# Interface mutations in a nanobody designed against a Rhodococcus protein

The target was the uncharacterized 11.0 kDa protein in the thcB-thcC intergenic region of Rhodococcus erythropolis.

Target sequence: MYRVTIVYNHPADPAAFDEHYSSKHVPLVQQIPSVKRFAAGKCDSLDGNPPSAYALAQLYFESKAEAGQAFASPEGQNAAADVANFASGGVTMLFTDEETVLP

Starting nanobody (VHH), numbered sequentially: DVQLVESGGGLVQPGGSLRLSCAASGFTISDYLVGWFRQAPGKEREFIGAINSKLNFTFYAVSEWGRFTISRDNSKNTLYLQMNSLRPEDTAVYYCAAATRPISILAEDYDYWGQGTLVTVSS

Predicted structure:
Amino acid sequence: MYRVTIVYNHPADPAAFDEHYSSKHVPLVQQIPSVKRFAAGKCDSLDGNPPSAYALAQLYFESKAEAGQAFASPEGQNAAADVANFASGGVTMLFTDEETVLP
Amino acid sequence: DVQLVESGGGLVQPGGSLRLSCAASGFTISDYLVGWFRQAPGKEREFIGAINSKLNFTFYAVSEWGRFTISRDNSKNTLYLQMNSLRPEDTAVYYCAAATRPISILAEDYDYWGQGTLVTVSS
């Protein structure tokens, strides 16, 4: 599967981030074509230190071509444009041709 | 009148570092998706990473993340690629590119291209 990981950096206003993400952003992402799986969560840590990122989201596609077309679509562009409305700390996007090593 | 001019390429030993620059003219890089691709001999152009400053997005191909860092200086209208821990397989022509789309990893979505700068990693 082709995985797109969205790493959200710590925002200036976490409560505003959470509200906009759940009420406005998630519905926009759900309209993106060809997404096989969409999952998200806030980051935690195992060592008691603050996590390096605030939250992660994962979008799965069958292929790189489908991911590229999805982000080129009006729905993909709309979802990307909305990120500026809540992600004040910025976003890093990572693109991976993911292989399952252990099911 | 849009131009992208890469510089900073050259010969470097394995394990070395290099910083590439891409000077833009005729447009403001903070208004565009701007990024880096590379092309090794006989291969297709490969996405390295990009920045959309308006949306505060940074994009990386996972295999280069951690070795390569993309940054910009808006006052100089310049995009940078910092490359560390270089390997012989990093030998390629490195291209700067710009697009009007908010995001893309596909070379065909980029509207403007530089001439390229050669990076050779060899002992």
């Amino acid at each position: 599967m082709y995985r797109v990981t969205i790493v959200y950096n710590h925002p200036a206003d976490p409560a505003a981030f959470d509200e906009h993400y759940s009420s406005k952003h998630v519905p926009l992402v759900q309209q993106i074509p060809s997404v096989k799986r969409f999952a998200a969560g806030k980051c935690d840590s195992l060592d008691g230190n603050p996590p390096s990122a605030y939250a992660l989201a994962q979008l799965y596609f069958e292929s790189k071509a489908e991911a590229g077309q999805a982000f080129a679509s009006p729905e993909g562009q709309n979802a990307a444009a909305d990120v500026a409305n809540f992600a004040s700390g910025g976003v890093t996007m990572l693109f991976t041709d993911e292989e399952t090593v252990l099911p | 009148d849009v131009q992208l001019v890469e510089s900073g390429g050259g010969l470097v030993q394995p394990g070395g570092s290099l910083r590439l620059s891409c000077a833009a003219s005729g447009f403001t890089i903070s208004d565009y998706l701007v990024g880096w691709f590379r092309q090794a001999p006989g291969k297709e152009r490969e996405f390295i990473g990009a920045i959309n400053s308006k949306l505060n997005f940074t994009f990386y191909a996972v295999s280069e993340w951690g070795r390569f860092t993309i940054s910009r200086d808006n006052s100089k209208n310049t995009l940078y690629l910092q490359m560390n821990s270089l390997r012989p397989e990093d030998t390629a022509v490195y291209y700067c590119a710009a697009a009007t789309r908010p995001i893309s990893i596909l070379a065909e979505d980029y509207d403007y291209w530089g001439q390229g700068t050669l990076v050779t990693v060899s002992s």

All structures were modelled, and every effect on binding was predicted from those models rather than measured.

## CDR2 and CDR3 along the target's helices

In round 1, introducing Leu55→Val + Thr58→Leu into the binder's CDR2 left its predicted affinity about unchanged. The shorter Val55 touched target Ala84 instead of Ala81. Position 58 kept its hydrogen bonds to target Val91 and Met93, which join backbone to backbone and need no particular side chain. The starting design remained the baseline.

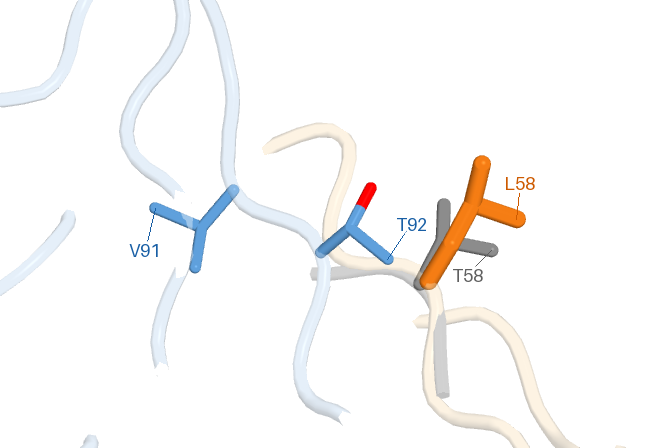
Thr58→Leu near target Val91 and Thr92, with the old side chain in gray, the new one in orange and target residues in blue. Here and below, any dashes link polar atoms that lie close in one sampled model; the description keeps to bonds found in a majority of the models.

Bearing Leu55→Val + Pro102→Val + Asp109→Leu in round 2, the binder was predicted to bind more strongly. In CDR3, Pro102 had rested against target Gln77, whereas Val102 hydrogen-bonded to it through the backbone and lay against target Ala80 and Ala81. Proline lacks a backbone NH, so replacing it plausibly supplied a missing donor. Val55 again met target Ala84, and Leu109 only grazed target Ala72. This round did not separate the three mutations, and all entered the baseline.

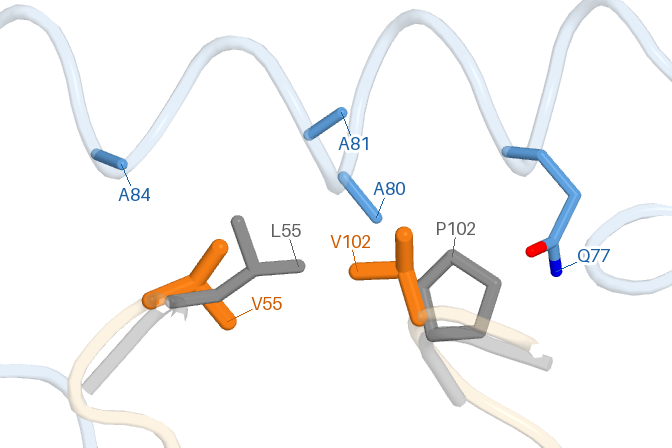
Leu55→Val + Pro102→Val beside target Gln77, Ala80, Ala81 and Ala84.

In round 3, predicted affinity following Val55→Leu + Arg101→Gly + Ile103→Phe fell far below the baseline. Binder Arg101 had hydrogen-bonded to the backbone of target Ala72, and binder Ile103 had nestled among target Phe71, Ala80 and Met93. The mutant could not be placed reliably on the target, so there were no new contacts to explain the loss. It was discarded.

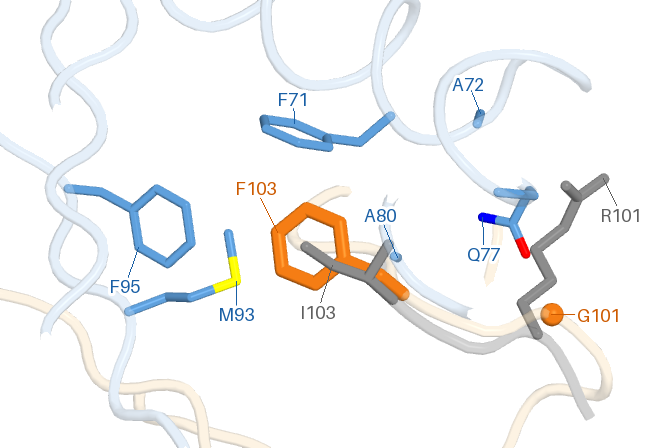
Arg101→Gly + Ile103→Phe with target Phe71, Ala72, Gln77, Ala80 and Met93.

## The edge strand and neighbouring hydrophobic surface

Introducing Phe57→Tyr in round 4 made little difference to predicted affinity, and the baseline stood. Binder Phe57 had covered target Ala80, Val83, Val91 and Met93, a nonpolar patch between helix and strand. Tyrosine added a hydrogen bond to the Ala80 backbone but lost contact with Met93. That loss, or the cost of stripping water from the hydroxyl, may have offset the new bond.

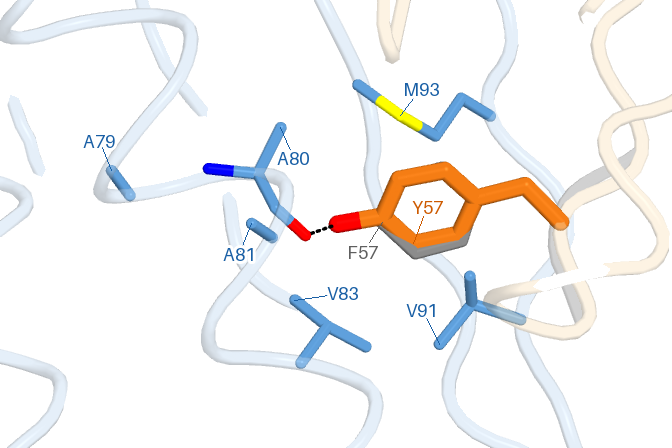
Phe57→Tyr among target Ala80, Val83, Val91 and Met93.

With Val55→Met + Asn56→His + Ile105→Phe in round 5, the binder was expected to bind about as strongly as the baseline, which was retained. Met55 touched target Ala81 in place of Ala84, and His56 kept the backbone bond to target Val91 but left Gly90. Phe105 added target Ala67 to the isoleucine's contacts with Lys64, Gly68 and Phe95. Binder Phe57 meanwhile lost much of its packing, so gains and losses may have cancelled.

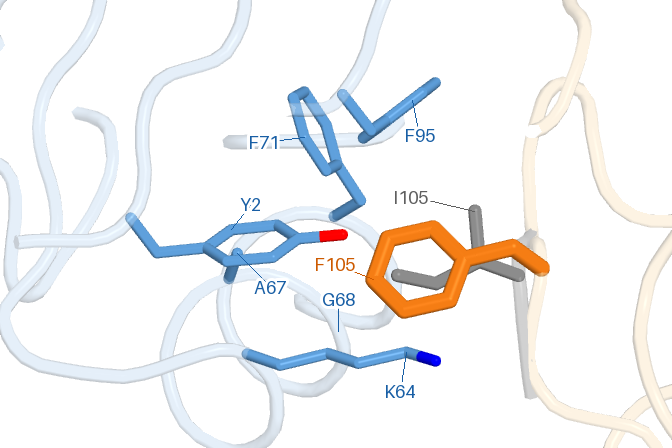
Ile105→Phe beside target Lys64, Ala67, Gly68 and Phe95.

In round 6, computed affinity after Val102→Phe + Ile103→Met dropped sharply, and the pair was rejected. Both binder positions kept their backbone bonds to target Gln77. Phe102 lay against target Gln77 and Ala81 but no longer Ala80, while Met103 reached the same residues as isoleucine. These modest changes did not explain so large a drop, although a bulky ring and a more flexible chain may have fitted less well.

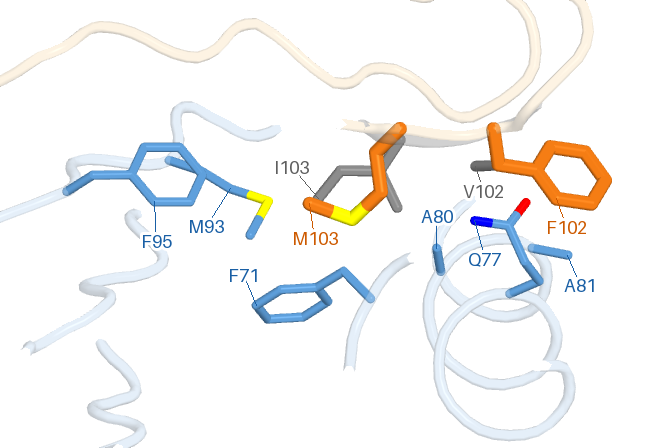
Val102→Phe + Ile103→Met with target Phe71, Gln77, Ala80, Ala81 and Met93.

Introducing Asn56→Gln + Phe57→Asn + Thr58→Ile in round 7 left predicted affinity roughly where it was. The binder's strand pairing shifted: Phe59 took over the backbone bond to target Val91, and Tyr60 lost its bonds to target Met93 and Phe95. Gln56 moved to target Ala84 and Asn57 made little contact. Ile58 now covered target Val83, Val91 and Met93, perhaps standing in for the missing ring. The baseline was kept.

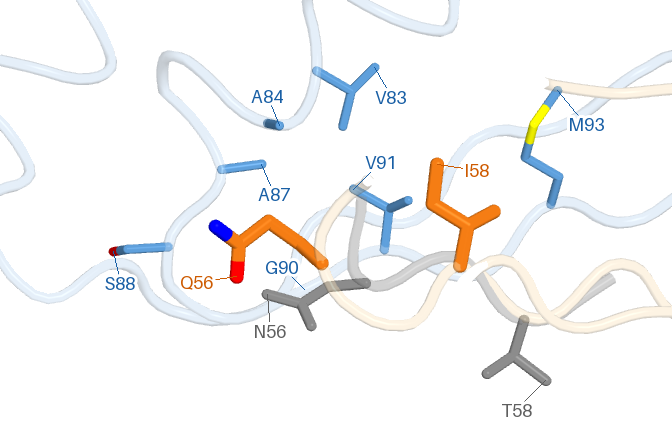
Asn56→Gln + Thr58→Ile near target Val83, Ala84, Gly90, Val91 and Met93.

Carrying Phe57→Ile + Thr58→Leu in round 8, the binder was predicted to bind far more strongly, and both mutations joined the baseline. Ile57 retained contact with target Ala80, Val83 and Met93 while giving up Val91, and Leu58 preserved the backbone pairing. Binder Asn56 also gained a hydrogen bond to the backbone of target Ser88. A compact, branched side chain at 57 may have let CDR2 settle more closely, though this round alone could not assign the credit.

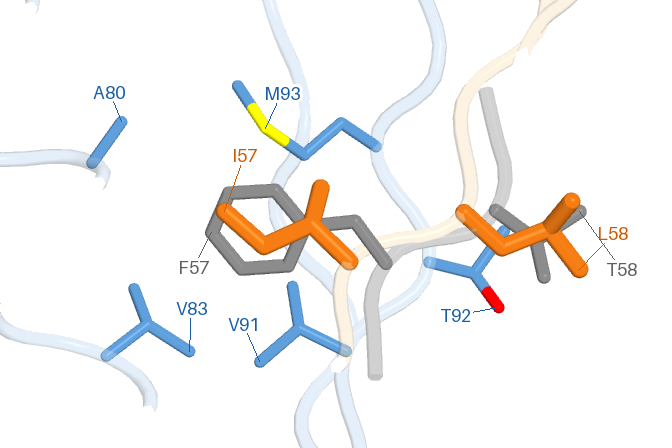
Phe57→Ile + Thr58→Leu against target Ala80, Val83, Val91, Thr92 and Met93.

## The helical face from target Gly68 to Ala84

In round 9, predicted affinity following Arg101→Leu rose above the baseline, and the mutation was carried forward. The binder's arginine had hydrogen-bonded to the backbone of target Ala72, whereas leucine leaned against target Gln77. A long, charged side chain is costly to immobilize and dehydrate, which may explain why a simple packing contact served better.

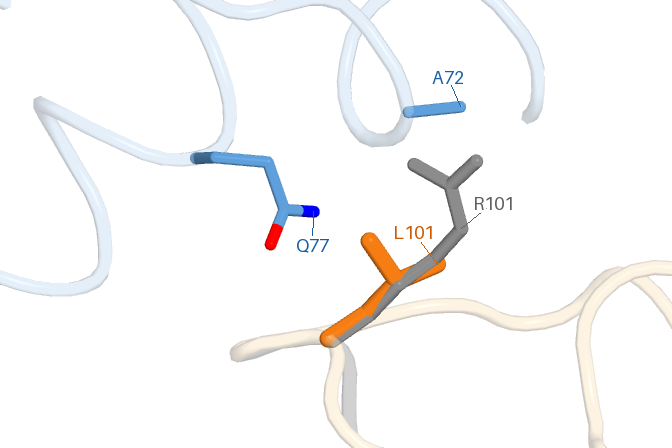
Arg101→Leu beside target Ala72 and Gln77.

Introducing Ile103→Phe + Leu106→Thr in round 10 greatly reduced predicted affinity, and neither was kept. Phe103 still met target Phe71 and Met93 but exchanged Ala80 for Phe95. Binder Leu106 had covered target Gly68, which Thr106 scarcely reached. Glycine leaves a flat spot on a helix that a longer nonpolar side chain can cover, so either uncovering it or enlarging residue 103 could have been responsible.

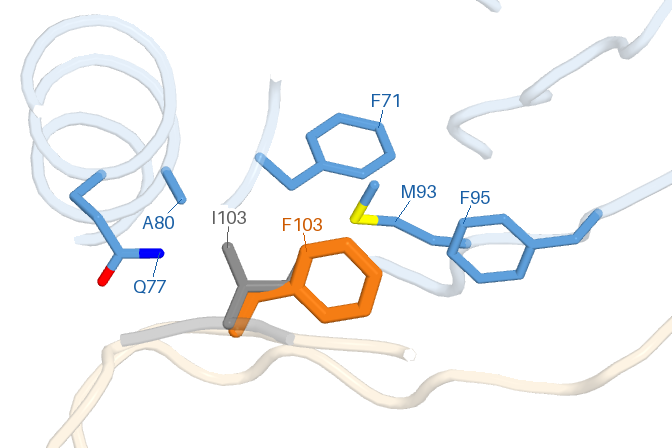
Ile103→Phe among target Phe71, Gln77, Ala80, Met93 and Phe95.

Bearing Val55→Ile in round 11, the binder was predicted to bind less strongly, so valine stayed. Both side chains touched target Ala84, but with isoleucine, binder Ile57, Phe59 and Ile105 lost contact with target Ala80, Phe95 and Lys64, respectively. The extra carbon found no new partner and may have nudged the binder out of position.

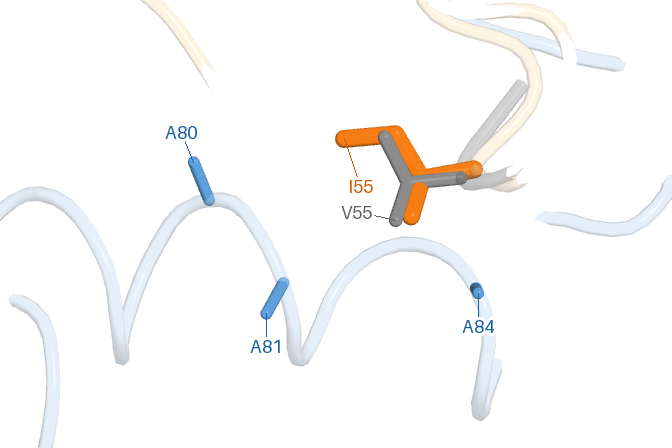
Val55→Ile next to target Ala80, Ala81 and Ala84.

In round 12, modelled affinity after Ile57→Phe + Leu101→Gly + Leu106→Thr decreased steeply, leaving the baseline in place. Phe57 regained target Val91, but Gly101 and Thr106 only brushed target Gln77 and Gly68, where the leucines had been seated. Thinner nonpolar cover on the helices was a plausible cost, although it could not be separated from the ring's return.

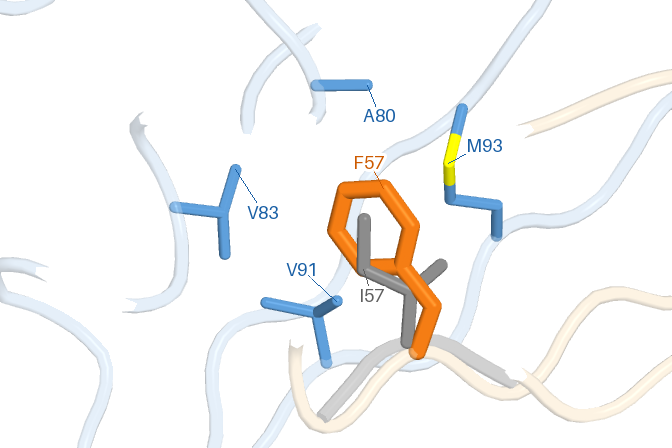
Ile57→Phe with target Ala80, Val83, Val91 and Met93.

Introducing the reversion Val102→Pro in round 13 lowered predicted affinity by a wide margin, and valine was retained. Proline touched target Gln77 but lost the backbone hydrogen bond to it, along with the packing against target Ala80 and Ala81. Neighbouring binder Ile103 also lost target Met93. This single change suggested that Val102 had contributed to the gain in round 2, probably by combining a free NH with a small nonpolar side chain.

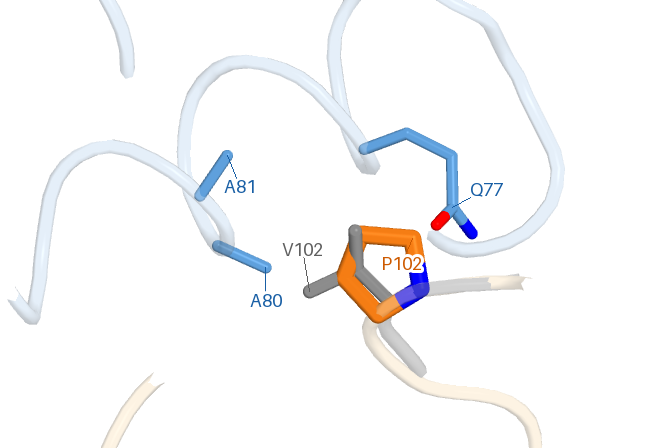
Val102→Pro beside target Gln77, Ala80 and Ala81.

## The surface around target Met93 and Phe95

With Ile57→Phe alone in round 14, the binder was expected to bind far less strongly, and the reversion was rejected. The ring touched target Val91 as well as the isoleucine's partners Ala80, Val83 and Met93, so shape appeared to matter more than reach. Because binder Leu58 was present in both designs, the result pointed to Ile57 as the main source of the gain in round 8.

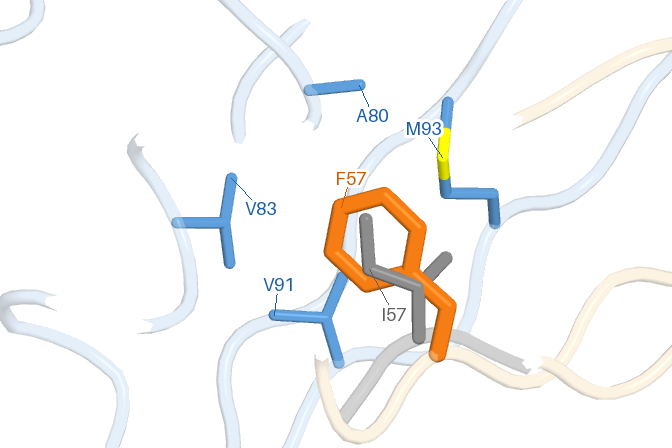
Ile57→Phe amid target Ala80, Val83, Val91 and Met93.

In round 15, predicted affinity following Ile105→Glu fell sharply, and the baseline was unchanged. Binder Ile105 had spanned target Lys64, Gly68 and Phe95. Glutamate kept the Phe95 contact and hydrogen-bonded to the Gly68 backbone, but formed no salt bridge with Lys64. Binder Ile103 also lost target Phe71. An unpaired charge on this largely nonpolar surface probably cost more than the hydrogen bond repaid.

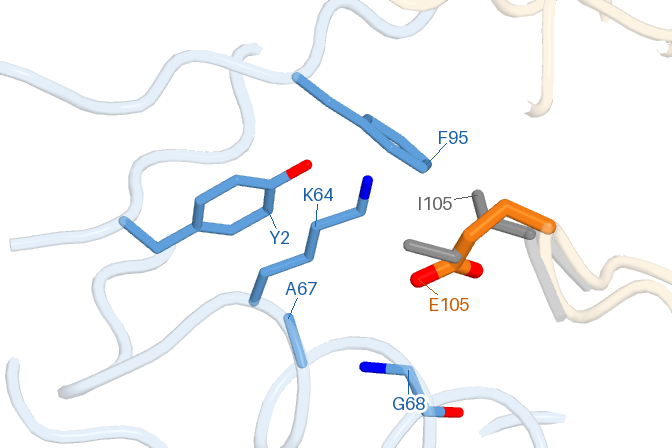
Ile105→Glu near target Lys64, Ala67, Gly68 and Phe95.

Introducing Val55→Trp + Asn56→Leu + Ile57→Val in round 16 greatly weakened predicted binding, and the set was dropped. Trp55 took over the target patch that Ile57 had occupied, and the pairing slipped, with binder positions 55 and 57 bonding to the target strand in place of 56 and 58. Leu56 also lacked the asparagine's bond to target Ser88. The shifted arrangement may have fitted poorly, but no single mutation could be blamed.

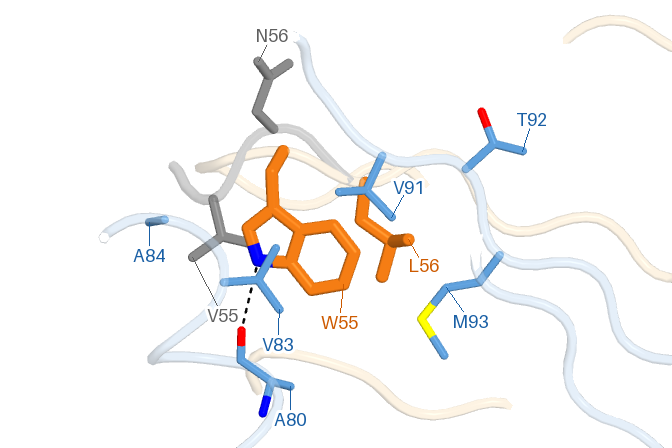
Val55→Trp + Asn56→Leu near target Ala80, Val83, Ala84, Val91, Thr92 and Met93, with the old binder superimposed on the new pose.

Bearing Ile57→Met in round 17, the binder was predicted to bind less strongly, and isoleucine was kept. Both residues met target Ala80, Val83 and Met93, so the contacts did not explain the difference. Unbranched methionine may have given up more freedom on binding or filled the space less snugly.

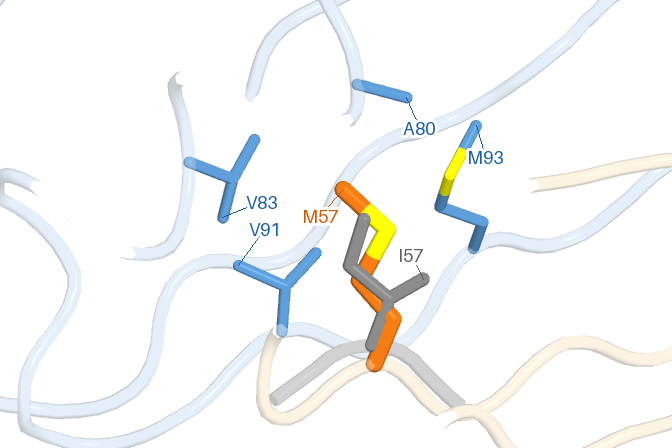
Ile57→Met against target Ala80, Val83, Val91 and Met93.

## The interface as a whole

The best design was the baseline set in round 9, carrying Leu55→Val + Phe57→Ile + Thr58→Leu + Arg101→Leu + Pro102→Val + Asp109→Leu. Its interface was modelled with confidence, and it was predicted to bind far more strongly than the starting nanobody.

Final sequence: DVQLVESGGGLVQPGGSLRLSCAASGFTISDYLVGWFRQAPGKEREFIGAINSKVNILFYAVSEWGRFTISRDNSKNTLYLQMNSLRPEDTAVYYCAAATLVISILAELYDYWGQGTLVTVSS

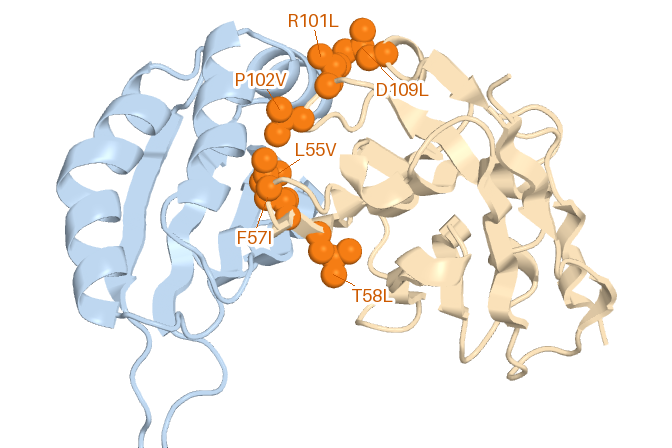
The final complex, with the target in pale blue, the binder in pale orange and side chains that differ from the start as orange spheres.

The predictions favored a binder that paired its backbone with the target's edge strand and covered the adjacent helices with aliphatic side chains. Binder Asn56, Leu58 and Tyr60 supplied the pairing along target Val91, Met93 and Phe95, supported by binder Phe59 packing and the Asn56 bond to target Ser88. Single mutations gave the clearest preferences: isoleucine over phenylalanine or methionine at 57, valine over proline at 102, leucine over arginine at 101, and valine over isoleucine at 55. Position 105 appeared to need a nonpolar side chain. Support for binder Ile103 and Leu106 came only from combined mutations, and no separate benefit was established for Leu58 or Leu109.

The predictions disfavored proline at binder position 102 and a negative charge at 105. Less conclusively, they disfavored large rings at 55, 102 or 103, glycine at 101 and threonine at 106. Additional contacts or hydrogen bonds did not reliably help, and the models favored closely fitting nonpolar side chains beside intact backbone bonds to the target strand and Gln77.